Client: My starting design is a 74-residue minibinder against the bacterial small ribosomal subunit protein bS6.

Starting design: SEKEKEEQMQAVMNFIQEYFNGHKEIEKVAEEVKQDKPNRKELLKKLIRLVEKHDDDISKILVRRLKGLLKELQ

Target: MRKYEMMVIARPDLDEAGLQALSDKIAELITSNGGTVESQDAWKKQRLAYEIKHLREGFYSVFNFTGEPRTANELNRVLKITDEVVRFLIVRPAE

A model of the two together, with the target as the first chain:
Amino acid sequence: MRKYEMMVIARPDLDEAGLQALSDKIAELITSNGGTVESQDAWKKQRLAYEIKHLREGFYSVFNFTGEPRTANELNRVLKITDEVVRFLIVRPAE
Amino acid sequence: SEKEKEEQMQAVMNFIQEYFNGHKEIEKVAEEVKQDKPNRKELLKKLIRLVEKHDDDISKILVRRLKGLLKELQ
Repeated sequence: MRKYEMMVIARPDLDEAGLQALSDKIAELITSNGGTVESQDAWKKQRLAYEIKHLREGFYSVFNFTGEPRTANELNRVLKITDEVVRFLIVRPAE
Repeated sequence: SEKEKEEQMQAVMNFIQEYFNGHKEIEKVAEEVKQDKPNRKELLKKLIRLVEKHDDDISKILVRRLKGLLKELQ
């Protein structure tokens, strides 16, 4: 098991239910692929430093999870084609 | 492993280039870090200084990640 940190930037037009559905999708991807969600920060709306996909703002959250390389690989694969996700970054935390 | 550390370096640099699309100096320095030149530590320090000028929460998270990468280079 390895520790992972993922930052997700989501579309600014999601409501509370939409953000919860995205969180649930991410959690299911993690647990279905050998991982465990350790924590997730509350979604915050943030002005982006630069325009991304014609958006000047977005919601962001940080997920801390444990899992296997296949856990992170599946997140990478699925989130790249998830319309609600503008950008994401998965790293192993510095130790 | 050294391979995993390099993969993380590339992923963080790619994200920074995408997030700061349009900031030519940040994009250039991040690209130079990806090339693994002898001055990589100095390039990371420069990138940290450039990103720190932005006060949004995403930039603050990126600074934390960059500092972690710098620490691992020794």

How does it sit?

Consultant: Helices 1 and 4 lie against the target's strands. Binder Val12, Phe15, Tyr19, Ile58 and Ile61 cover a hydrophobic surface that includes target Met7, Ile9, Tyr60 and Leu89, with salt bridges around it. Binder Phe20 and His23 meet the target loop carrying Tyr50. All structures and outcomes here come from computation, not from an assay.

Client: Binder Phe15, in helix 1, rests against target Met7, Arg87, Phe88 and Leu89. Does Phe15 to Gln cost us any predicted binding?

Consultant: Yes, a great deal is predicted to be lost. The mutant cannot be placed reliably, so its contacts are unknown. A polar amide is probably a poor substitute for a ring on this largely hydrophobic patch.

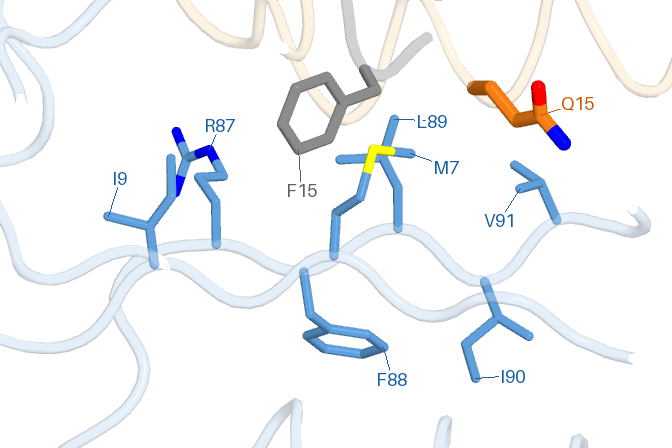
Phe15 to Gln near target Met7, Arg87, Phe88 and Leu89, with the old side chain gray, the new one orange and target residues blue. These views use one predicted model apiece and draw its polar contacts as dashes; the text follows the consensus of the predictions, so the two can differ.

Client: Does Phe15 to Ile, at that same patch, impair modelled binding?

Consultant: Yes, modelled binding is severely impaired, again with no dependable placement. Hydrophobicity alone seems insufficient, and the ring's size and flat shape may matter. Phe15 stays.

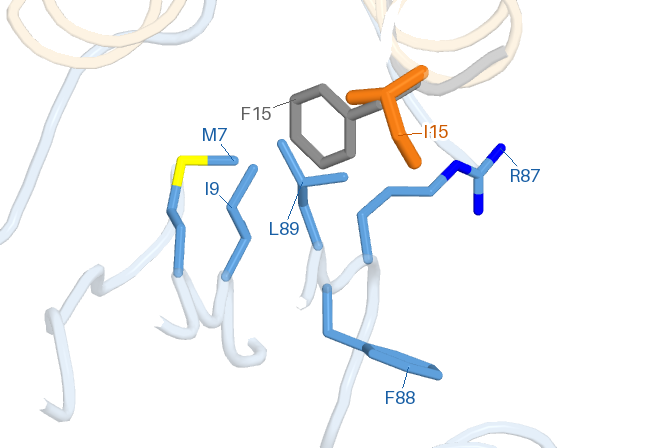
Phe15 to Ile near target Met7, Arg87, Phe88 and Leu89.

Client: Binder Lys71, in helix 4, has no stable target contact. What should I expect from Lys71 to Ser?

Consultant: Binding is expected to be comparable to the starting design's. Serine finds no lasting partner either, which probably explains it. The change is not kept.

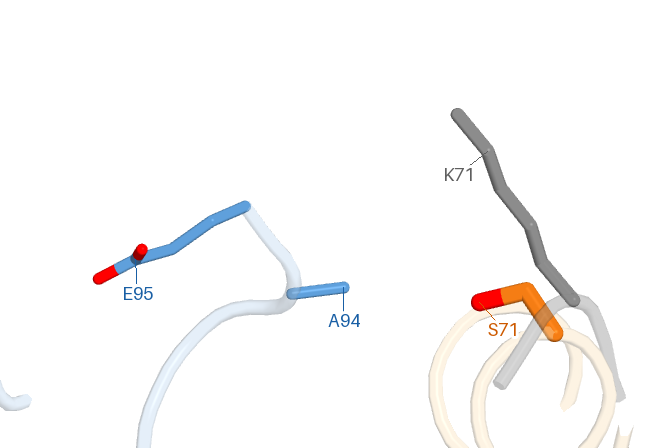
Lys71 to Ser, with target Ala94 and Glu95.

Client: Binder Val12, in helix 1, touches target Leu89, and binder loop residue His23 touches target Tyr50. How would you characterise Val12 to Ile together with His23 to Asp?

Consultant: Improved predicted binding. Ile12 reaches target Val91 as well as Leu89, while Asp23 stays against Tyr50. Elsewhere, binder Asn21 gains a hydrogen bond to the backbone of target Glu51, binder His54 meets Tyr50, and binder Arg64 loses its salt bridge to target Glu5. Isoleucine's extra carbon may fill space, but neither change can be credited alone. This mutant becomes the template, the best design so far, on which further changes are made.

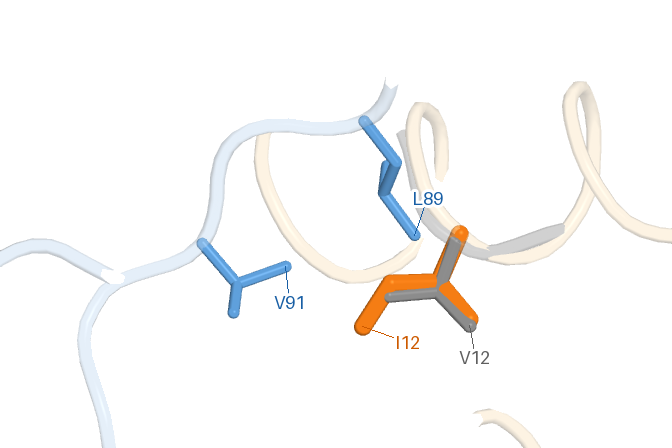
Val12 to Ile near target Leu89 and Val91.

Client: In the template, Gln8 of helix 1 touches target Val91 and hydrogen-bonds to the backbone of target Arg92. What does Gln8 to Asn do to computed affinity?

Consultant: Nothing meaningful; computed affinity holds steady. The shorter amide keeps both interactions, which apparently suffices, although binder Arg65 loses contact with Val91. The template keeps Gln8.

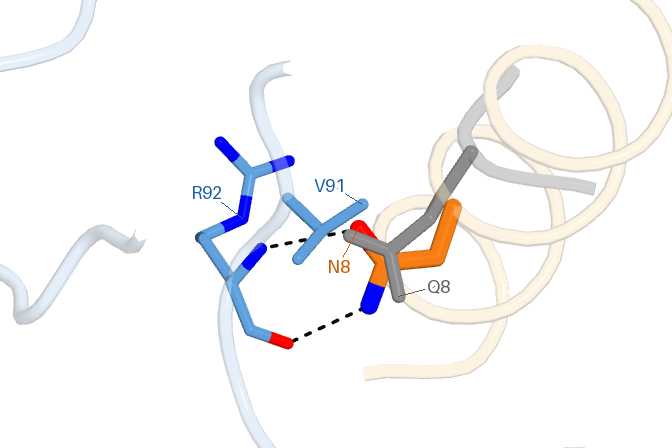
Gln8 to Asn near target Val91 and Arg92.

Client: Binder loop residue His54 lies against target Tyr50. Does His54 to Tyr cost anything in predicted binding?

Consultant: No, it is predicted to gain binding. Tyr54 contacts both target Ala49 and Tyr50, and hydrogen-bonds to the latter. A larger ring bearing a hydroxyl plausibly suits this loop by offering both surface and a polar partner. Tyr54 joins the template.

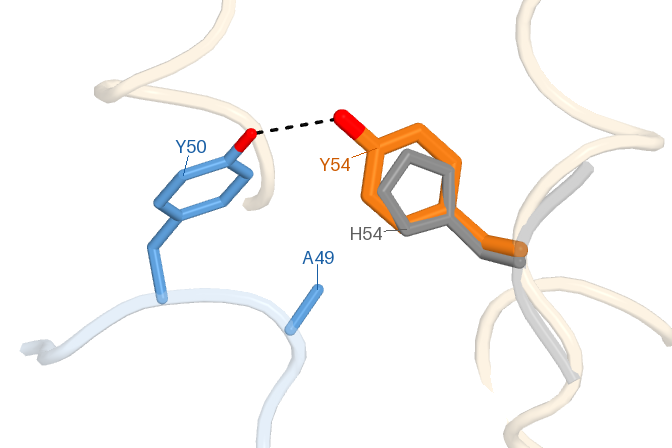
His54 to Tyr near target Ala49 and Tyr50.

Client: Binder Ile58, in helix 4, nestles among target Met7, Ile9, Gln46 and Tyr60. Does Ile58 to Tyr impair modelled binding?

Consultant: Yes, the modelled loss is large. Tyr58 keeps Ile9 and Tyr60, reaches target Leu48 and hydrogen-bonds to the backbone of target Gly58 and Phe59. However, it leaves Met7 and Gln46, and binder Asp56 and Asp57 also lose Gln46. The bulky ring probably disturbs a close fit, and new hydrogen bonds do not compensate. Ile58 stays.

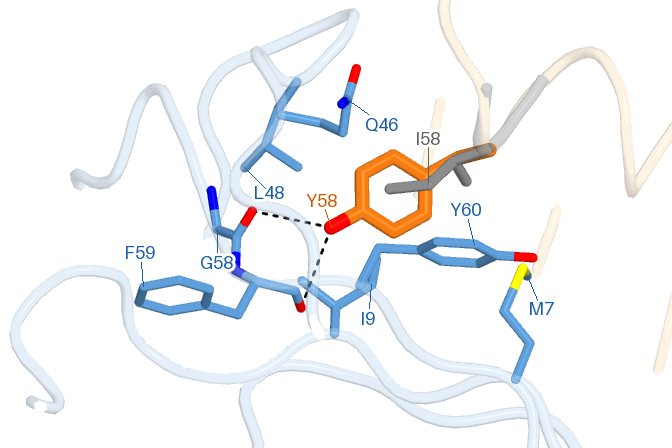
Ile58 to Tyr among target Met7, Ile9, Gln46, Leu48, Gly58, Phe59 and Tyr60.

Client: Binder loop residue Asn21 hydrogen-bonds to the backbone of target Glu51. How is Asn21 to Val expected to compare with the template?

Consultant: Binding is expected to be impaired. Valine only grazes target Tyr50 and Glu51. Its side chain cannot form a hydrogen bond, which is the likely reason. Asn21 is retained.

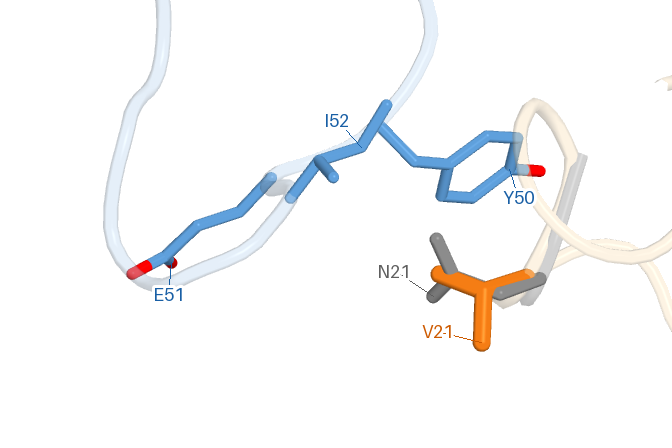
Asn21 to Val near target Tyr50, Glu51 and Ile52.

Client: Binder Tyr54 engages target Ala49 and Tyr50. Binder Asp57, in helix 4, forms a salt bridge with target Lys44 and hydrogen bonds with target Gln46 and Tyr60. Characterise Tyr54 to Met combined with Asp57 to Thr.

Consultant: Greatly impaired predicted binding, so neither is kept. Met54 still touches Tyr50 but loses Ala49 and the hydrogen bond. Thr57 hydrogen-bonds to Gln46 but gives up Lys44 and Tyr60. Other binder contacts shift too: Asp23 gains a hydrogen bond to target Tyr50, while Asn21 loses target Glu51 and Ile58 loses target Met7. Removing the ring, the charge or both could be responsible.

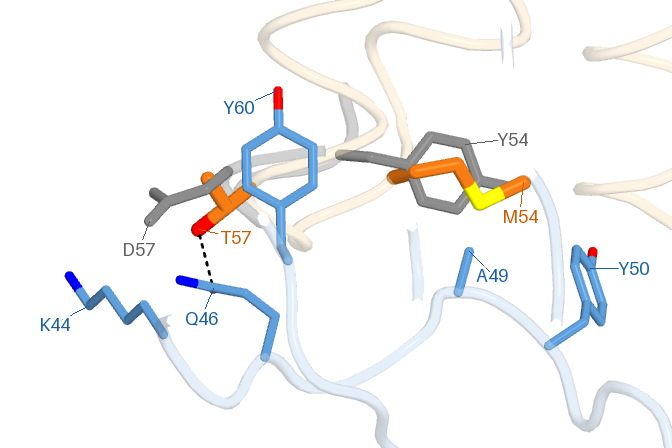
Tyr54 to Met and Asp57 to Thr, with target Lys44, Gln46, Ala49, Tyr50 and Tyr60.

Client: Binder Glu72, in helix 4, just brushes target Ala94. What does Glu72 to Phe do to predicted affinity?

Consultant: Predicted affinity stays about level. The ring makes no persistent contact, probably lying too far out to find a surface to cover. The template is unchanged.

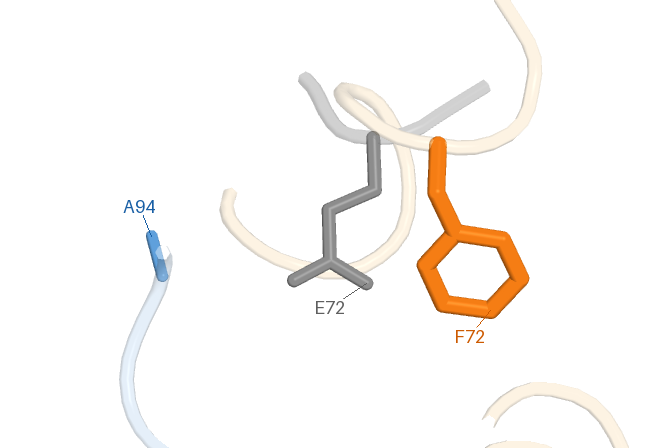
Glu72 to Phe, with target Ala94.

Client: Does trimming that same side chain, Glu72 to Ala, carry a cost?

Consultant: No cost; computed binding holds. Alanine has no regular target partner, and binder Asp56 slips off target Gln46. Position 72 seems to contribute little, and it remains Glu.

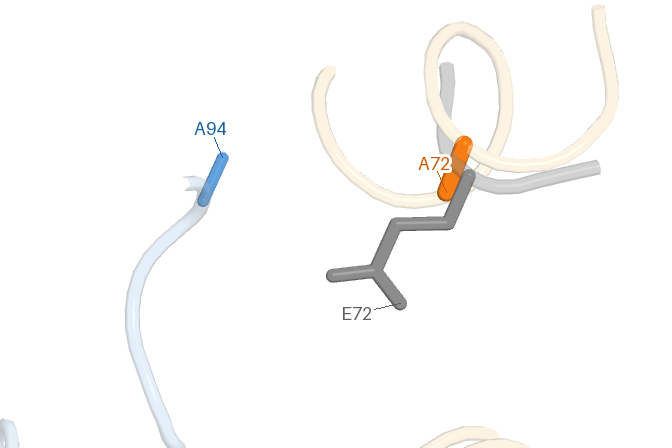
Glu72 to Ala, with target Ala94.

Client: Binder loop residue Phe20 covers target Ala49 and Tyr50. Does Phe20 to Val impair predicted binding?

Consultant: Yes, binding is predicted to weaken. Val20 keeps only Tyr50, and binder Leu62 loses a contact with target Met7. Valine is probably too small to span both loop residues, so Phe20 stays.

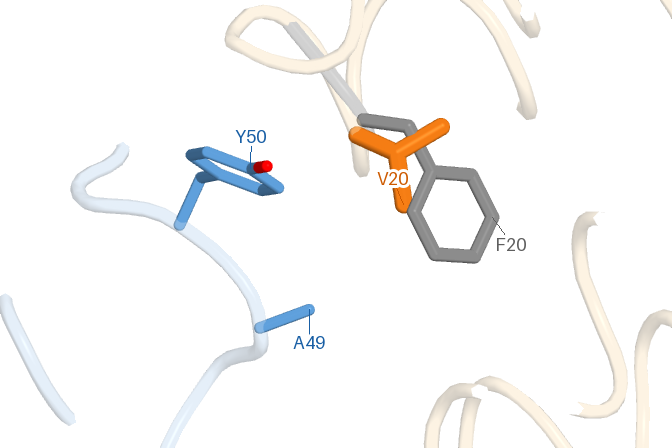
Phe20 to Val near target Ala49 and Tyr50.

Client: Binder Gln8 meets target Val91 and Arg92, and binder Phe15 occupies the patch around target Met7 and Phe88. What is the expected outcome of Gln8 to Phe with Phe15 to Tyr?

Consultant: Binding is expected to fall far below the template's, and neither is adopted. No trustworthy arrangement emerges, so contacts cannot explain it. Phe8 lacks a hydrogen-bonding side chain and Tyr15 might bury a hydroxyl unfavorably, but their effects cannot be separated.

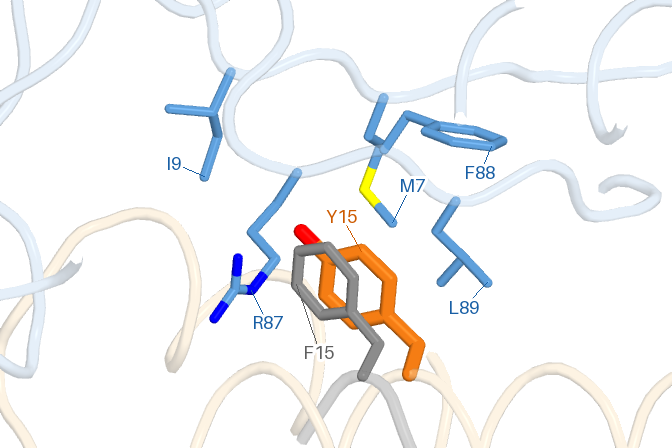
Phe15 to Tyr near target Met7, Arg87, Phe88 and Leu89.

Client: Binder Arg65, in helix 4, lies against target Glu5, Leu89 and Val91, with a salt bridge to Glu5. How would you describe the outcome of Arg65 to Tyr?

Consultant: Improved modelled binding. Tyr65 keeps those neighbours and replaces the salt bridge with a hydrogen bond, while binder Lys71 gains one to the backbone of target Glu95. The ring may suit the hydrophobic Leu89 and Val91 better while its hydroxyl satisfies Glu5. Tyr65 enters the template.

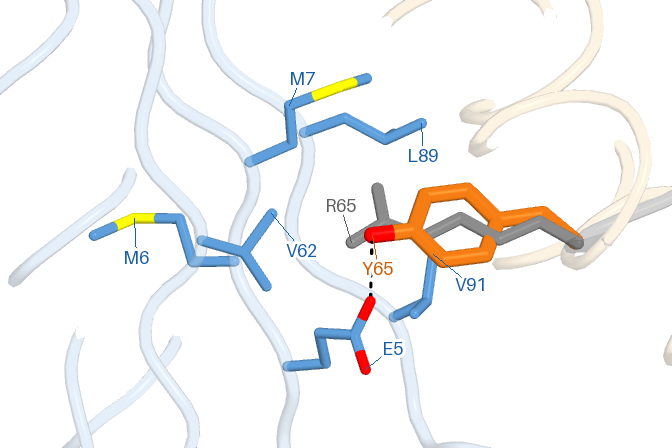
Arg65 to Tyr near target Glu5, Met7, Leu89 and Val91.

Client: Binder Gln8 still touches target Val91 and bonds to the backbone of target Arg92. What does Gln8 to Arg do to computed affinity?

Consultant: It lowers computed affinity. Arg8 rests against Arg92 without the hydrogen bond or the Val91 contact, and binder Lys71 loses its bond to target Glu95. A long, positive side chain beside a target arginine probably fits less well than a neutral amide. Gln8 remains.

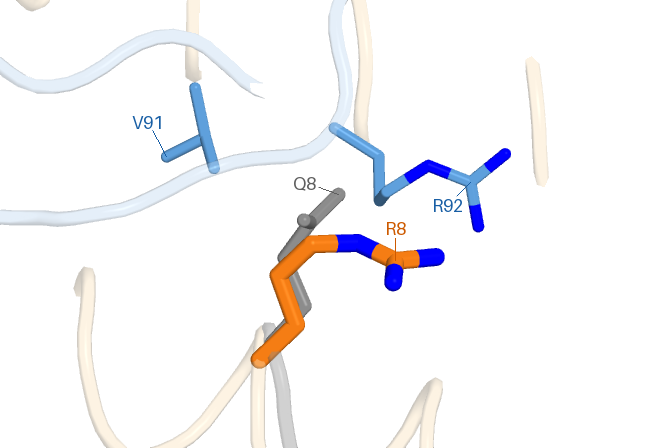
Gln8 to Arg near target Val91 and Arg92.

Client: Binder Phe20 spans target Ala49 and Tyr50, and binder Asp23 also touches Tyr50. Do we lose anything with Phe20 to Ile plus Asp23 to Val?

Consultant: Yes, predicted binding drops, and the template stands. Both new residues touch Tyr50, but position 20 loses Ala49, and binder Glu18 packs less closely against target Arg87. This resembles Phe20 to Val, suggesting the missing ring matters, though Val23 may contribute.

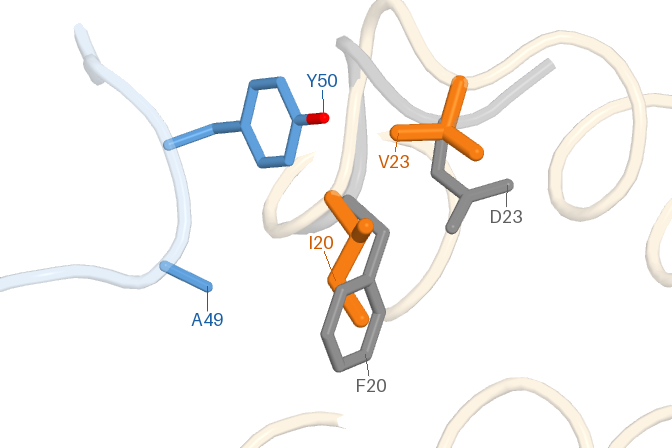
Phe20 to Ile and Asp23 to Val near target Ala49 and Tyr50.

Client: Binder loop residue Asp56 leans on target Gln46. Does Asp56 to Asn impair modelled binding?

Consultant: No, modelled binding is left intact. Asn56 only skims Gln46, and binder Phe20 loses its contact with target Tyr50. Neither the charge nor those contacts appear essential. The template keeps Asp56.

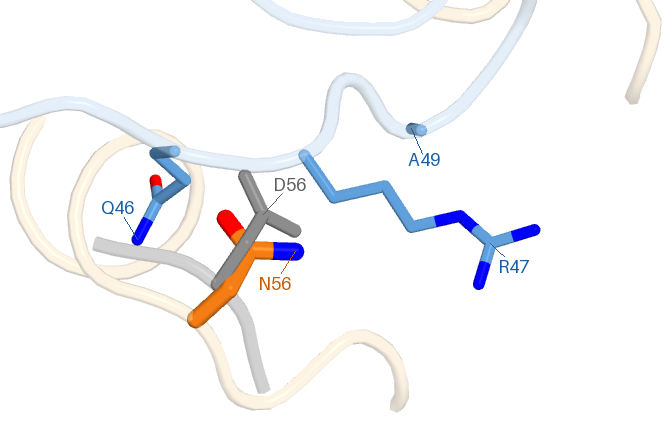
Asp56 to Asn near target Gln46, Arg47 and Ala49.

Client: Binder Phe20 sits on target Ala49 and Tyr50, while binder Glu32, in helix 2, has no consistent target contact. What is expected of Phe20 to Tyr with Glu32 to Gln?

Consultant: Binding is expected to be comparable to the template's. Tyr20 keeps both contacts and Gln32 stays unengaged, consistent with either aromatic ring serving at position 20. Neither change is carried forward.

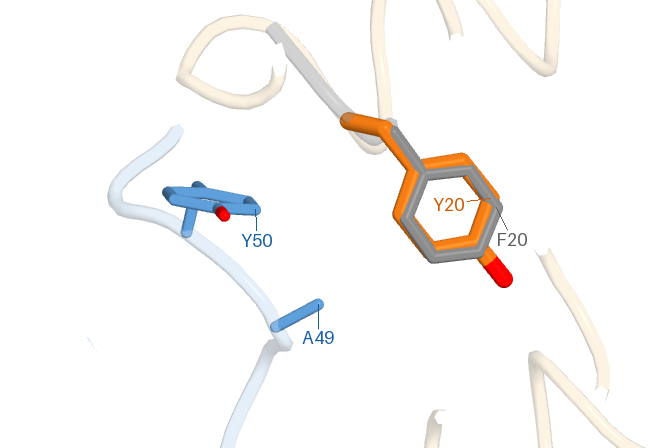
Phe20 to Tyr near target Ala49 and Tyr50.

Client: Which design comes out best overall?

Consultant: The one carrying Val12 to Ile, His23 to Asp, His54 to Tyr and Arg65 to Tyr. It is predicted to bind far better than the start, with a confidently modelled interface.

Final design: SEKEKEEQMQAIMNFIQEYFNGDKEIEKVAEEVKQDKPNRKELLKKLIRLVEKYDDDISKILVRYLKGLLKELQ

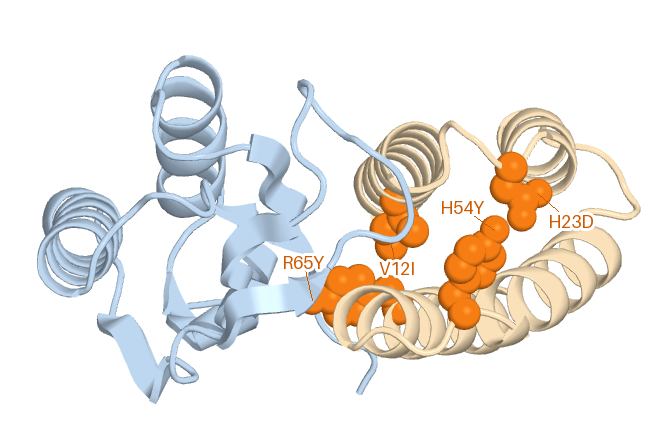
The final complex, with the target pale blue, the binder pale orange and side chains that differ from the start as orange spheres.

Client: So what does this target want from a binder?

Consultant: The predictions favor closely fitted hydrophobic side chains over the target's strands: binder Phe15 against target Met7, Phe88 and Leu89, and binder Ile58 against target Met7, Ile9 and Tyr60. Binder Ile12 extends that cover to target Val91, though its benefit is seen only together with Asp23. Tyrosine is favored at binder positions 54 and 65, where it both packs and hydrogen-bonds, with target Tyr50 and Glu5 respectively. Binder position 20 appears to prefer an aromatic ring that reaches target Ala49.

Around these, the predictions favor neutral amides at binder positions 8 and 21, bonding to the target's backbone. They also support keeping binder Asp57 opposite target Lys44, although that evidence comes from a paired change. Binder positions 56, 71 and 72 tolerate the substitutions tried, without gain. The changes to avoid in the binder are replacing Phe15, putting a bulky ring at 58, using a small branched residue at 20, and trading the amides at 8 and 21 for side chains that lose their hydrogen bonds.